The binder covered a surface of the bacterial large ribosomal subunit protein uL23 where a short, basic strand near the N-terminus lay beside the C-terminal tail, a loop of acidic, aromatic and small residues.

Target sequence: MKNPRDIIKRPVITERTSDYMVDKKYVFEVDLRSNKTEIKLAIEQIFKVKVTGVNTMRVAGKPKRYGKHSGYRPDWKKAIVQLSADSKELEFFETSV

Starting antibody Fv: VH: QVQLQESGPGLVKPSETLSLTCTVSGFSGSYYADHWVRQAPGKGLEWLGVIDSDGDTDYNTPFTSRLTISVDTSKNQFSLKLSSVTAADTAVYYCARVDFYQPPHWGQGTLVTVSS VL: EIVLTQSPDFQSVTPKEKVTITCRASQSVSNYLHWYQQKPDQSPKLLIKHASTLLSGIPSRFSGSGSGTDFTLTINSLEAEDAATYYCQQSYSKQTTFGQGTKLEIK

Numbering is sequential along each chain; binder residues are marked VH or VL, and unmarked residues belong to the target. All structures and binding effects here came from model predictions, and experiments might show something different.

At the start, CDR-H3 placed VH Phe100 and VH Tyr101 against Arg10 and Pro11 of the strand. The tail, from Phe93 to Val97, met both antibody chains. This design was the first lead, and each candidate was built on the current lead and compared with it.

## Candidate 1: VL 34 and 55

VL H34G/L55P ranked about level with the starting design, which remained the lead. In CDR-L2, proline rested against Phe93 as leucine had, while glycine in CDR-L1 gave up only a faint contact with Glu94. Elsewhere, VL Ser56 gained a hydrogen bond to Glu91 and VL Gln89 lost one to Ser96, so gains and losses may have cancelled.

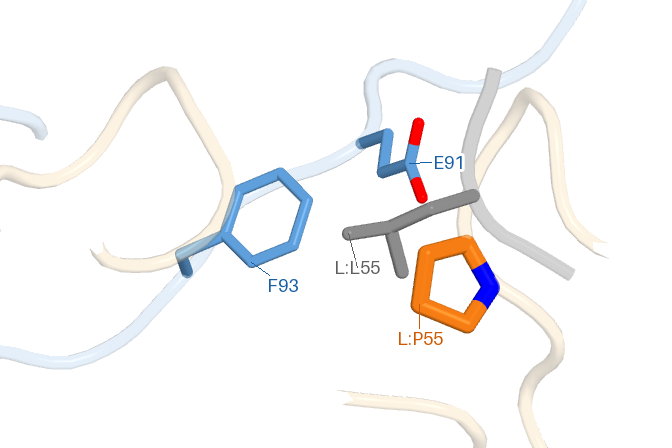
VL L55P is shown with the old side chain in gray, the new one in orange, and target Glu91 and Phe93 in blue. Throughout, dashed lines are the polar contacts of just the one model drawn; a bond that most other predictions lack is treated as absent in the text.

## Candidate 2: VH 102 and VL 91

Combining VH Q102L with VL S91H was predicted to diminish binding, and neither was kept. VL Ser91 in CDR-L3 had hydrogen-bonded to Glu94, whereas VH Gln102 in CDR-H3 had only grazed Arg5 and Phe93. The new complex could not be modelled reliably, leaving the cause open.

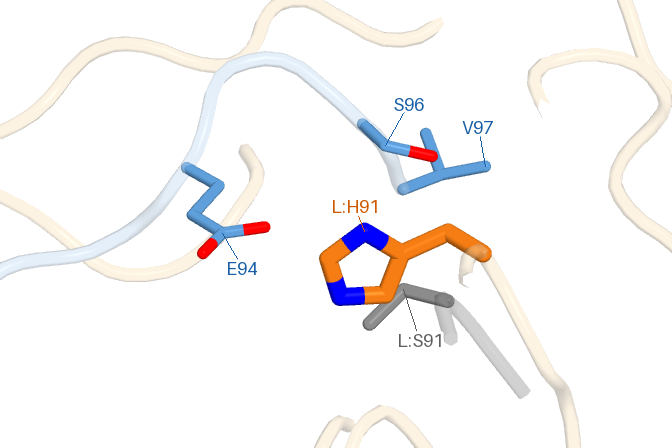
VL S91H is shown with target Glu94, Ser96 and Val97.

## Candidate 3: VH 28 and 103, VL 96

VH S28I/P103G with VL T96A left predicted binding essentially unchanged, and the lead stayed. In CDR-H1, isoleucine traded serine's hydrogen bond to Asn3 for packing against Asn3 and Arg5, plus a backbone hydrogen bond to Arg5. Glycine in CDR-H3 surrendered most of proline's contact with Phe93, perhaps offsetting that gain. VL position 96 remained marginal beside Ser96 and Val97.

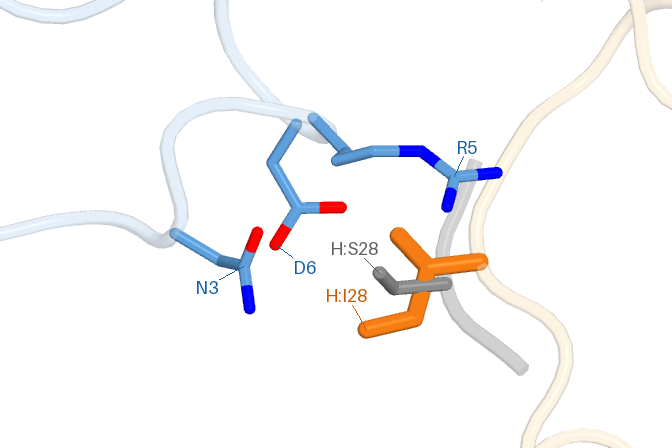
VH S28I appears with target Asn3, Arg5 and Asp6.

## Candidate 4: VH 33 and 100

VH A33Y/F100Y was predicted to boost binding and became the current lead. VH Tyr33 in CDR-H1 met Thr95 as alanine had, but offered a much larger surface. VH Tyr100 preserved phenylalanine's packing against Arg10, Pro11 and Thr95, along with the hydrogen bond between its backbone and that of Phe93. A salt bridge also appeared between VH Asp54 and Arg10. Fuller packing or that charge pair may have helped, though the two mutations' contributions could not be separated.

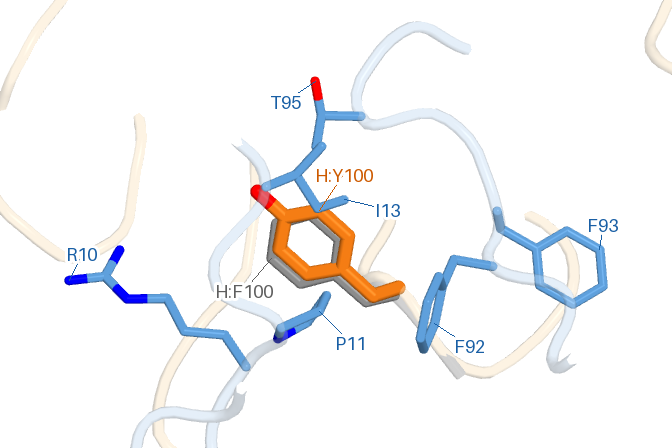
VH F100Y is shown among target Arg10, Pro11, Phe93 and Thr95.

## Candidate 5: VH 28, 33 and 100

VH S28R/Y33T/Y100L ranked far worse and was set aside. It replaced the serine that had bonded to Asn3 and both tyrosines that had lain against Thr95. Smaller, branched side chains might cover this patch less well than flat rings, but no dependable structure emerged to check that idea.

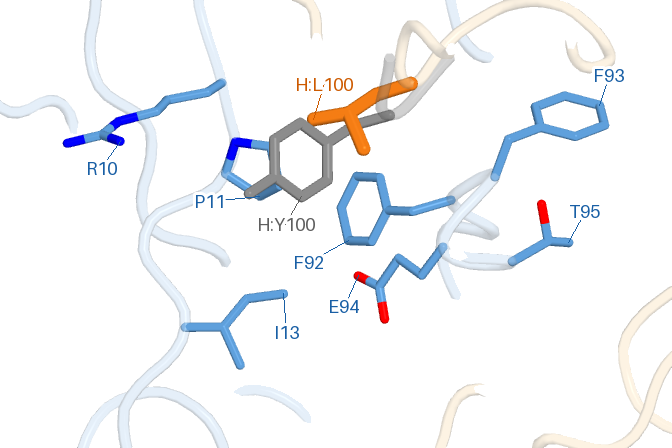
VH Y100L appears with target Arg10, Pro11, Phe93 and Thr95.

## Candidate 6: VH 101, VL 53 and 91

Together, VH Y101F and VL T53Q/S91F were predicted to stabilize the complex greatly, and all three entered the current lead. VH Tyr101 had hydrogen-bonded to the backbone of Lys9 and Arg10. Phenylalanine, lacking the hydroxyl, lost those bonds and the contact with Phe92, but kept Lys9, Pro11 and Phe47 and added packing against Arg5, Ile8 and Arg10. VL Phe91 likewise exchanged a hydrogen bond to Glu94 for packing against Glu94 and Ser96. VL Gln53 in CDR-L2 made no lasting contact, where threonine had brushed Glu91.

Arg5 also gained a salt bridge with VH Asp99 and a hydrogen bond with the backbone of VH Ser28, while the VH Asp54 bridge to Arg10 disappeared. Polar groups pay a price for leaving water, so broader nonpolar packing plausibly outweighed the lost bonds, although no mutation could be credited alone.

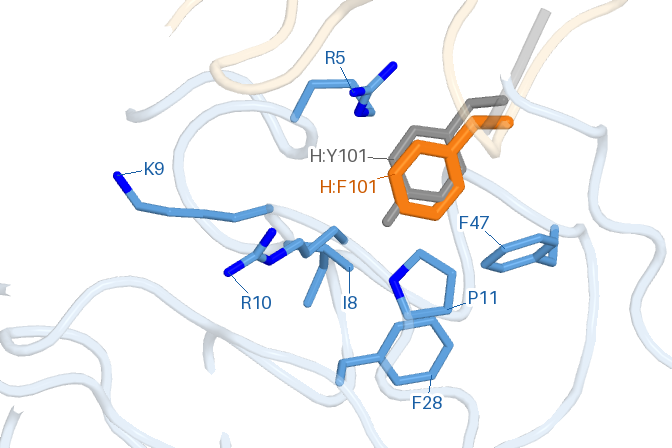
VH Y101F is shown among target Arg5, Ile8, Lys9, Arg10, Pro11 and Phe47.

## Candidate 7: VH 100 and VL 91

With VH Y100F and VL F91S, the design ranked worse, so the lead was retained. VH Phe100 made the same contacts as tyrosine. VL Ser91 recovered its hydrogen bond to Glu94 at the expense of the ring's packing, and Arg5 lost its bonds to VH Ser28 and VH Asp99. The restored hydrogen bond apparently did not compensate.

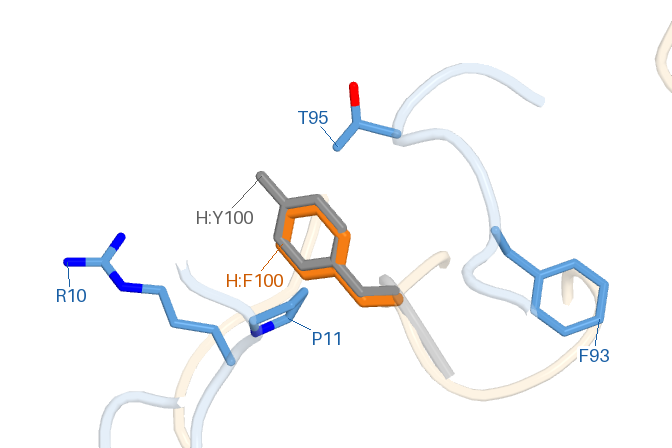
VH Y100F appears with target Arg10, Pro11, Phe93 and Thr95.

## Candidate 8: VH 33, 98 and 100

VH Y33W/V98I/Y100L was predicted to diminish binding sharply and was dropped. All three original residues had converged on Thr95, with VH Val98 of CDR-H3 also touching Val97. Enlarging two and removing the third's ring may have spoiled their shared fit, but the binder's placement was too uncertain to tell.

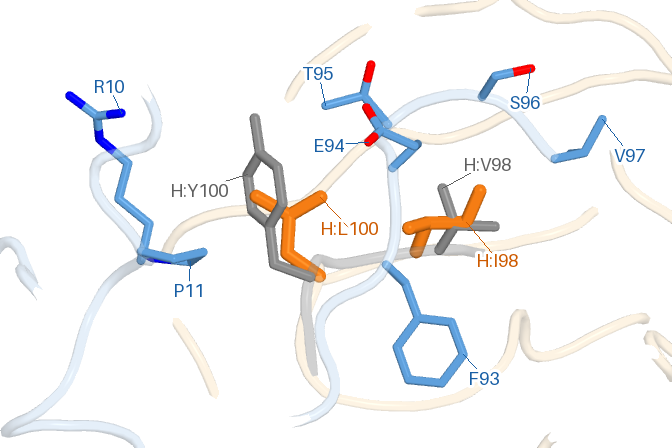
VH Y100L and VH V98I are shown with target Arg10, Pro11 and Phe93 through Val97.

## Candidate 9: VH 33 and 100

VH Y33A/Y100F ranked far worse, and the current lead kept its tyrosines. Alanine still touched Thr95, phenylalanine retained the contacts of VH Tyr100, and VH Val98 even gained Ser96, so the contacts did not explain the drop. The result nevertheless agreed with candidate 4: the tyrosine pair was preferred in both backgrounds.

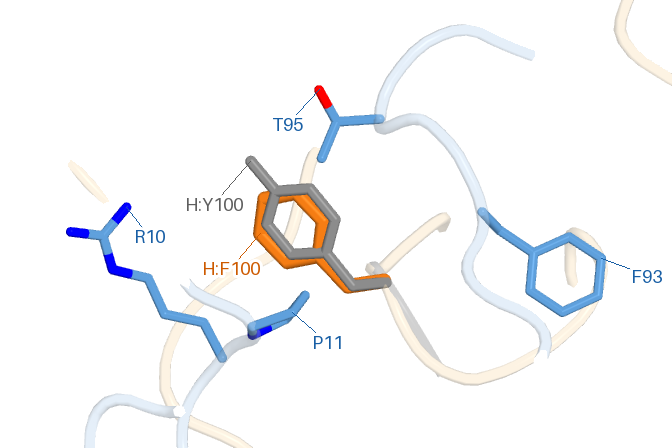
VH Y100F is drawn beside target Arg10, Pro11, Phe93 and Thr95.

## Candidate 10: VH 29 and 100, VL 96

VH G29Q/Y100F plus VL T96Q was predicted to destabilize the complex markedly and was not adopted. Both glutamines strengthened previously faint contacts: VH Gln29 in CDR-H1 lay against Arg5, and VL Gln96 in CDR-L3 met Ser96 and bonded to the Val97 backbone. VH Phe100 kept tyrosine's partners. However, VH Ser28 let go of Arg5 and VH Tyr31 of Arg10, suggesting that CDR-H1 had been disturbed, possibly through losing its flexible glycine.

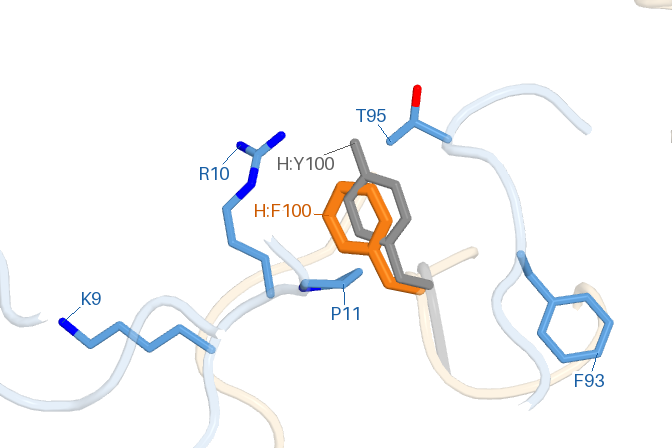
VH Y100F appears with target Lys9, Arg10, Pro11, Phe93 and Thr95.

## Candidate 11: VH 96 and 100, VL 91

The candidate carrying VH A96D/Y100L and VL F91W ranked far worse and was discarded. At the base of CDR-H3, aspartate lost alanine's slight contact with Val97. VH Leu100 still reached Arg10 and Pro11, but neither touched Thr95 nor formed the backbone bond to Phe93. VL Trp91 lay against Phe93 and Glu94, bonding to the latter and leaving Ser96. The binder shifted as a whole, and new contacts between VH Ser30 and Asp6 seemingly could not repay the disruption.

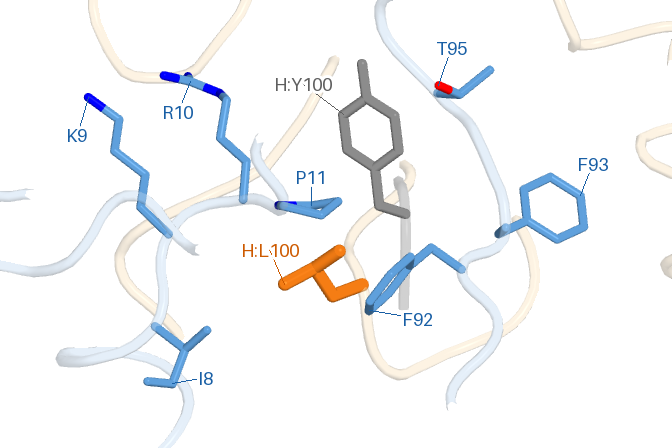
VH Y100L is shown with target Arg10, Pro11, Phe92, Phe93 and Thr95.

## Candidate 12: VH 100 and 101, VL 96

VH Y100I/F101E with VL T96H was predicted to diminish binding severely, leaving the lead unchanged. Both CDR-H3 rings that had covered Arg10 and Pro11 were removed, along with a threonine that had skimmed Ser96. No trustworthy arrangement was obtained, though burying a charged glutamate beside Ile8, Pro11 and Phe47 would probably be costly.

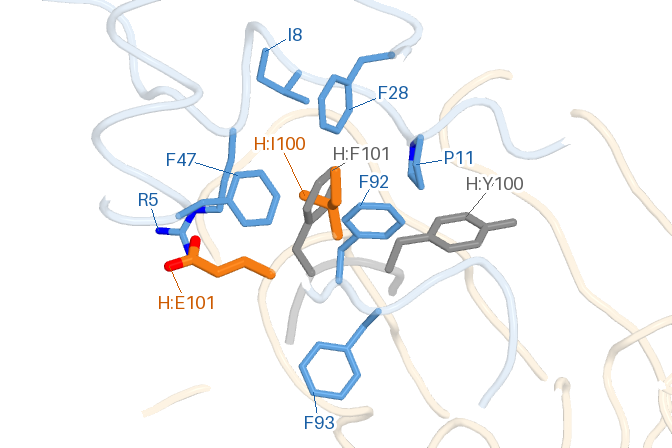
VH Y100I/F101E appears with target Arg5, Ile8, Pro11, Phe47 and Phe93.

## Candidate 13: VH 35 and 101

VH H35M/F101M ranked far worse and was not carried forward. VH His35 in CDR-H1 had bonded to the Thr95 backbone and rested against Ser96 and Val97, while VH Phe101 had occupied the patch around Ile8 and Phe47. Methionine offers neither histidine's hydrogen bonding nor phenylalanine's rigid face. Either loss could have mattered, as the new contacts could not be established.

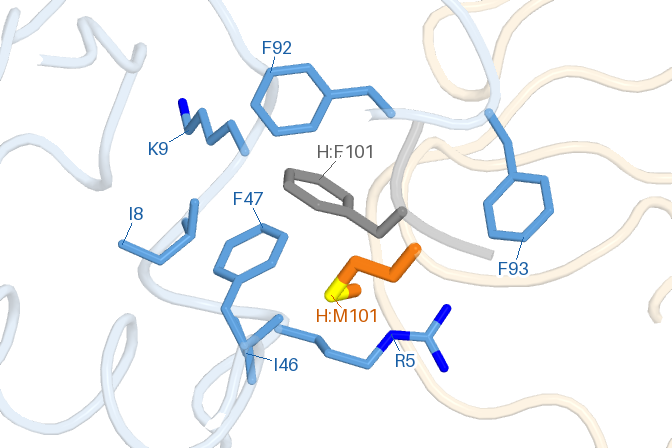
VH F101M is drawn with target Arg5, Ile8, Lys9 and Phe47.

## Candidate 14: VH 102 and VL 49

Pairing VH Q102F with VL K49M was predicted to destabilize the complex strongly, so the current lead stood. In that lead, the framework residue VL Lys49 packed against Glu91 and Phe93, formed a salt bridge with Glu91 and bonded to the Phe92 backbone. Methionine, similarly long but uncharged, kept only the Phe93 contact. VH Phe102 leaned on Arg5, which glutamine had scarcely reached, while VH Ser28 left Asn3 and Arg5 for Asp6. The missing charge and this rearrangement were both plausible causes.

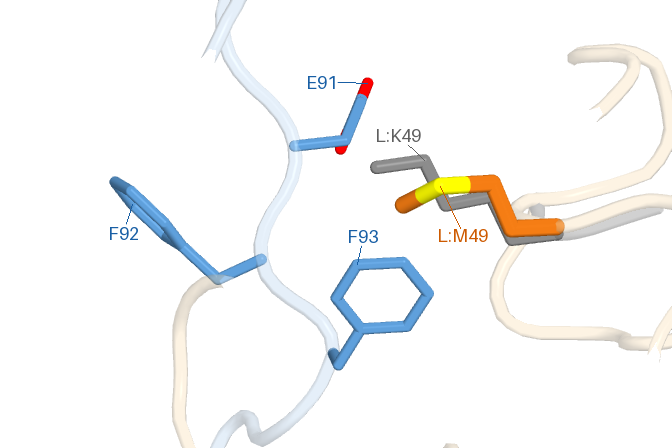
VL K49M is shown with target Glu91, Phe92 and Phe93, with the old binder overlaid on the new pose.

## Candidate 15: VL 55 and 91

VL L55V/F91Y made little difference to the ranking and did not displace the lead. Valine maintained leucine's contact with Phe93, and tyrosine covered Glu94 and Ser96 as phenylalanine had. VL His50 lost its hold on Glu94, while the VL Ser56 backbone gained a bond to Glu91. Preserved packing probably explained the tolerance.

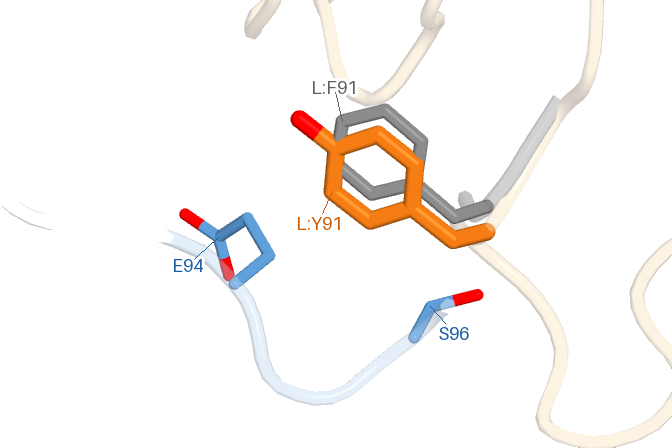
VL F91Y appears beside target Glu94 and Ser96.

## The resulting design and the target's preferences

Candidate 6 was the best overall, ranking far better than the start, with a moderately confident predicted interface. It carried VH A33Y/F100Y/Y101F and VL T53Q/S91F.

Final sequences: VH: QVQLQESGPGLVKPSETLSLTCTVSGFSGSYYYDHWVRQAPGKGLEWLGVIDSDGDTDYNTPFTSRLTISVDTSKNQFSLKLSSVTAADTAVYYCARVDYFQPPHWGQGTLVTVSS VL: EIVLTQSPDFQSVTPKEKVTITCRASQSVSNYLHWYQQKPDQSPKLLIKHASQLLSGIPSRFSGSGSGTDFTLTINSLEAEDAATYYCQQFYSKQTTFGQGTKLEIK

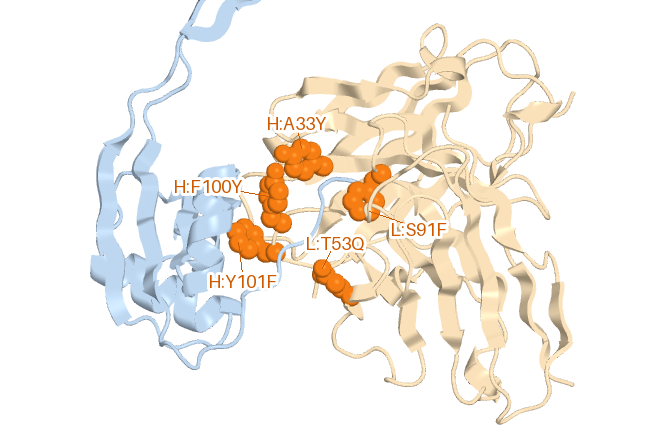
The whole final complex shows the target in pale blue, the binder in pale orange, and side chains that differ from the start as orange spheres.

The predictions favored aromatic coverage of both strand and tail: VH Tyr33 and VH Tyr100 together around Thr95, VH Phe101 against Ile8, Pro11 and Phe47, and phenylalanine or tyrosine at VL 91 against Glu94 and Ser96. They also favored a design with polar partners around those rings, notably VH His35 for the tail's backbone, VL Lys49 for Glu91, and VH Ser28 and VH Asp99 for Arg5. VL 55 accepted several nonpolar side chains against Phe93.

Because mutations came in groups, the warnings applied to combinations. The predictions disfavored those that replaced VH Tyr100, even with phenylalanine, put a charged or flexible side chain at VH 101, or removed the polar groups of VH His35 or VL Lys49.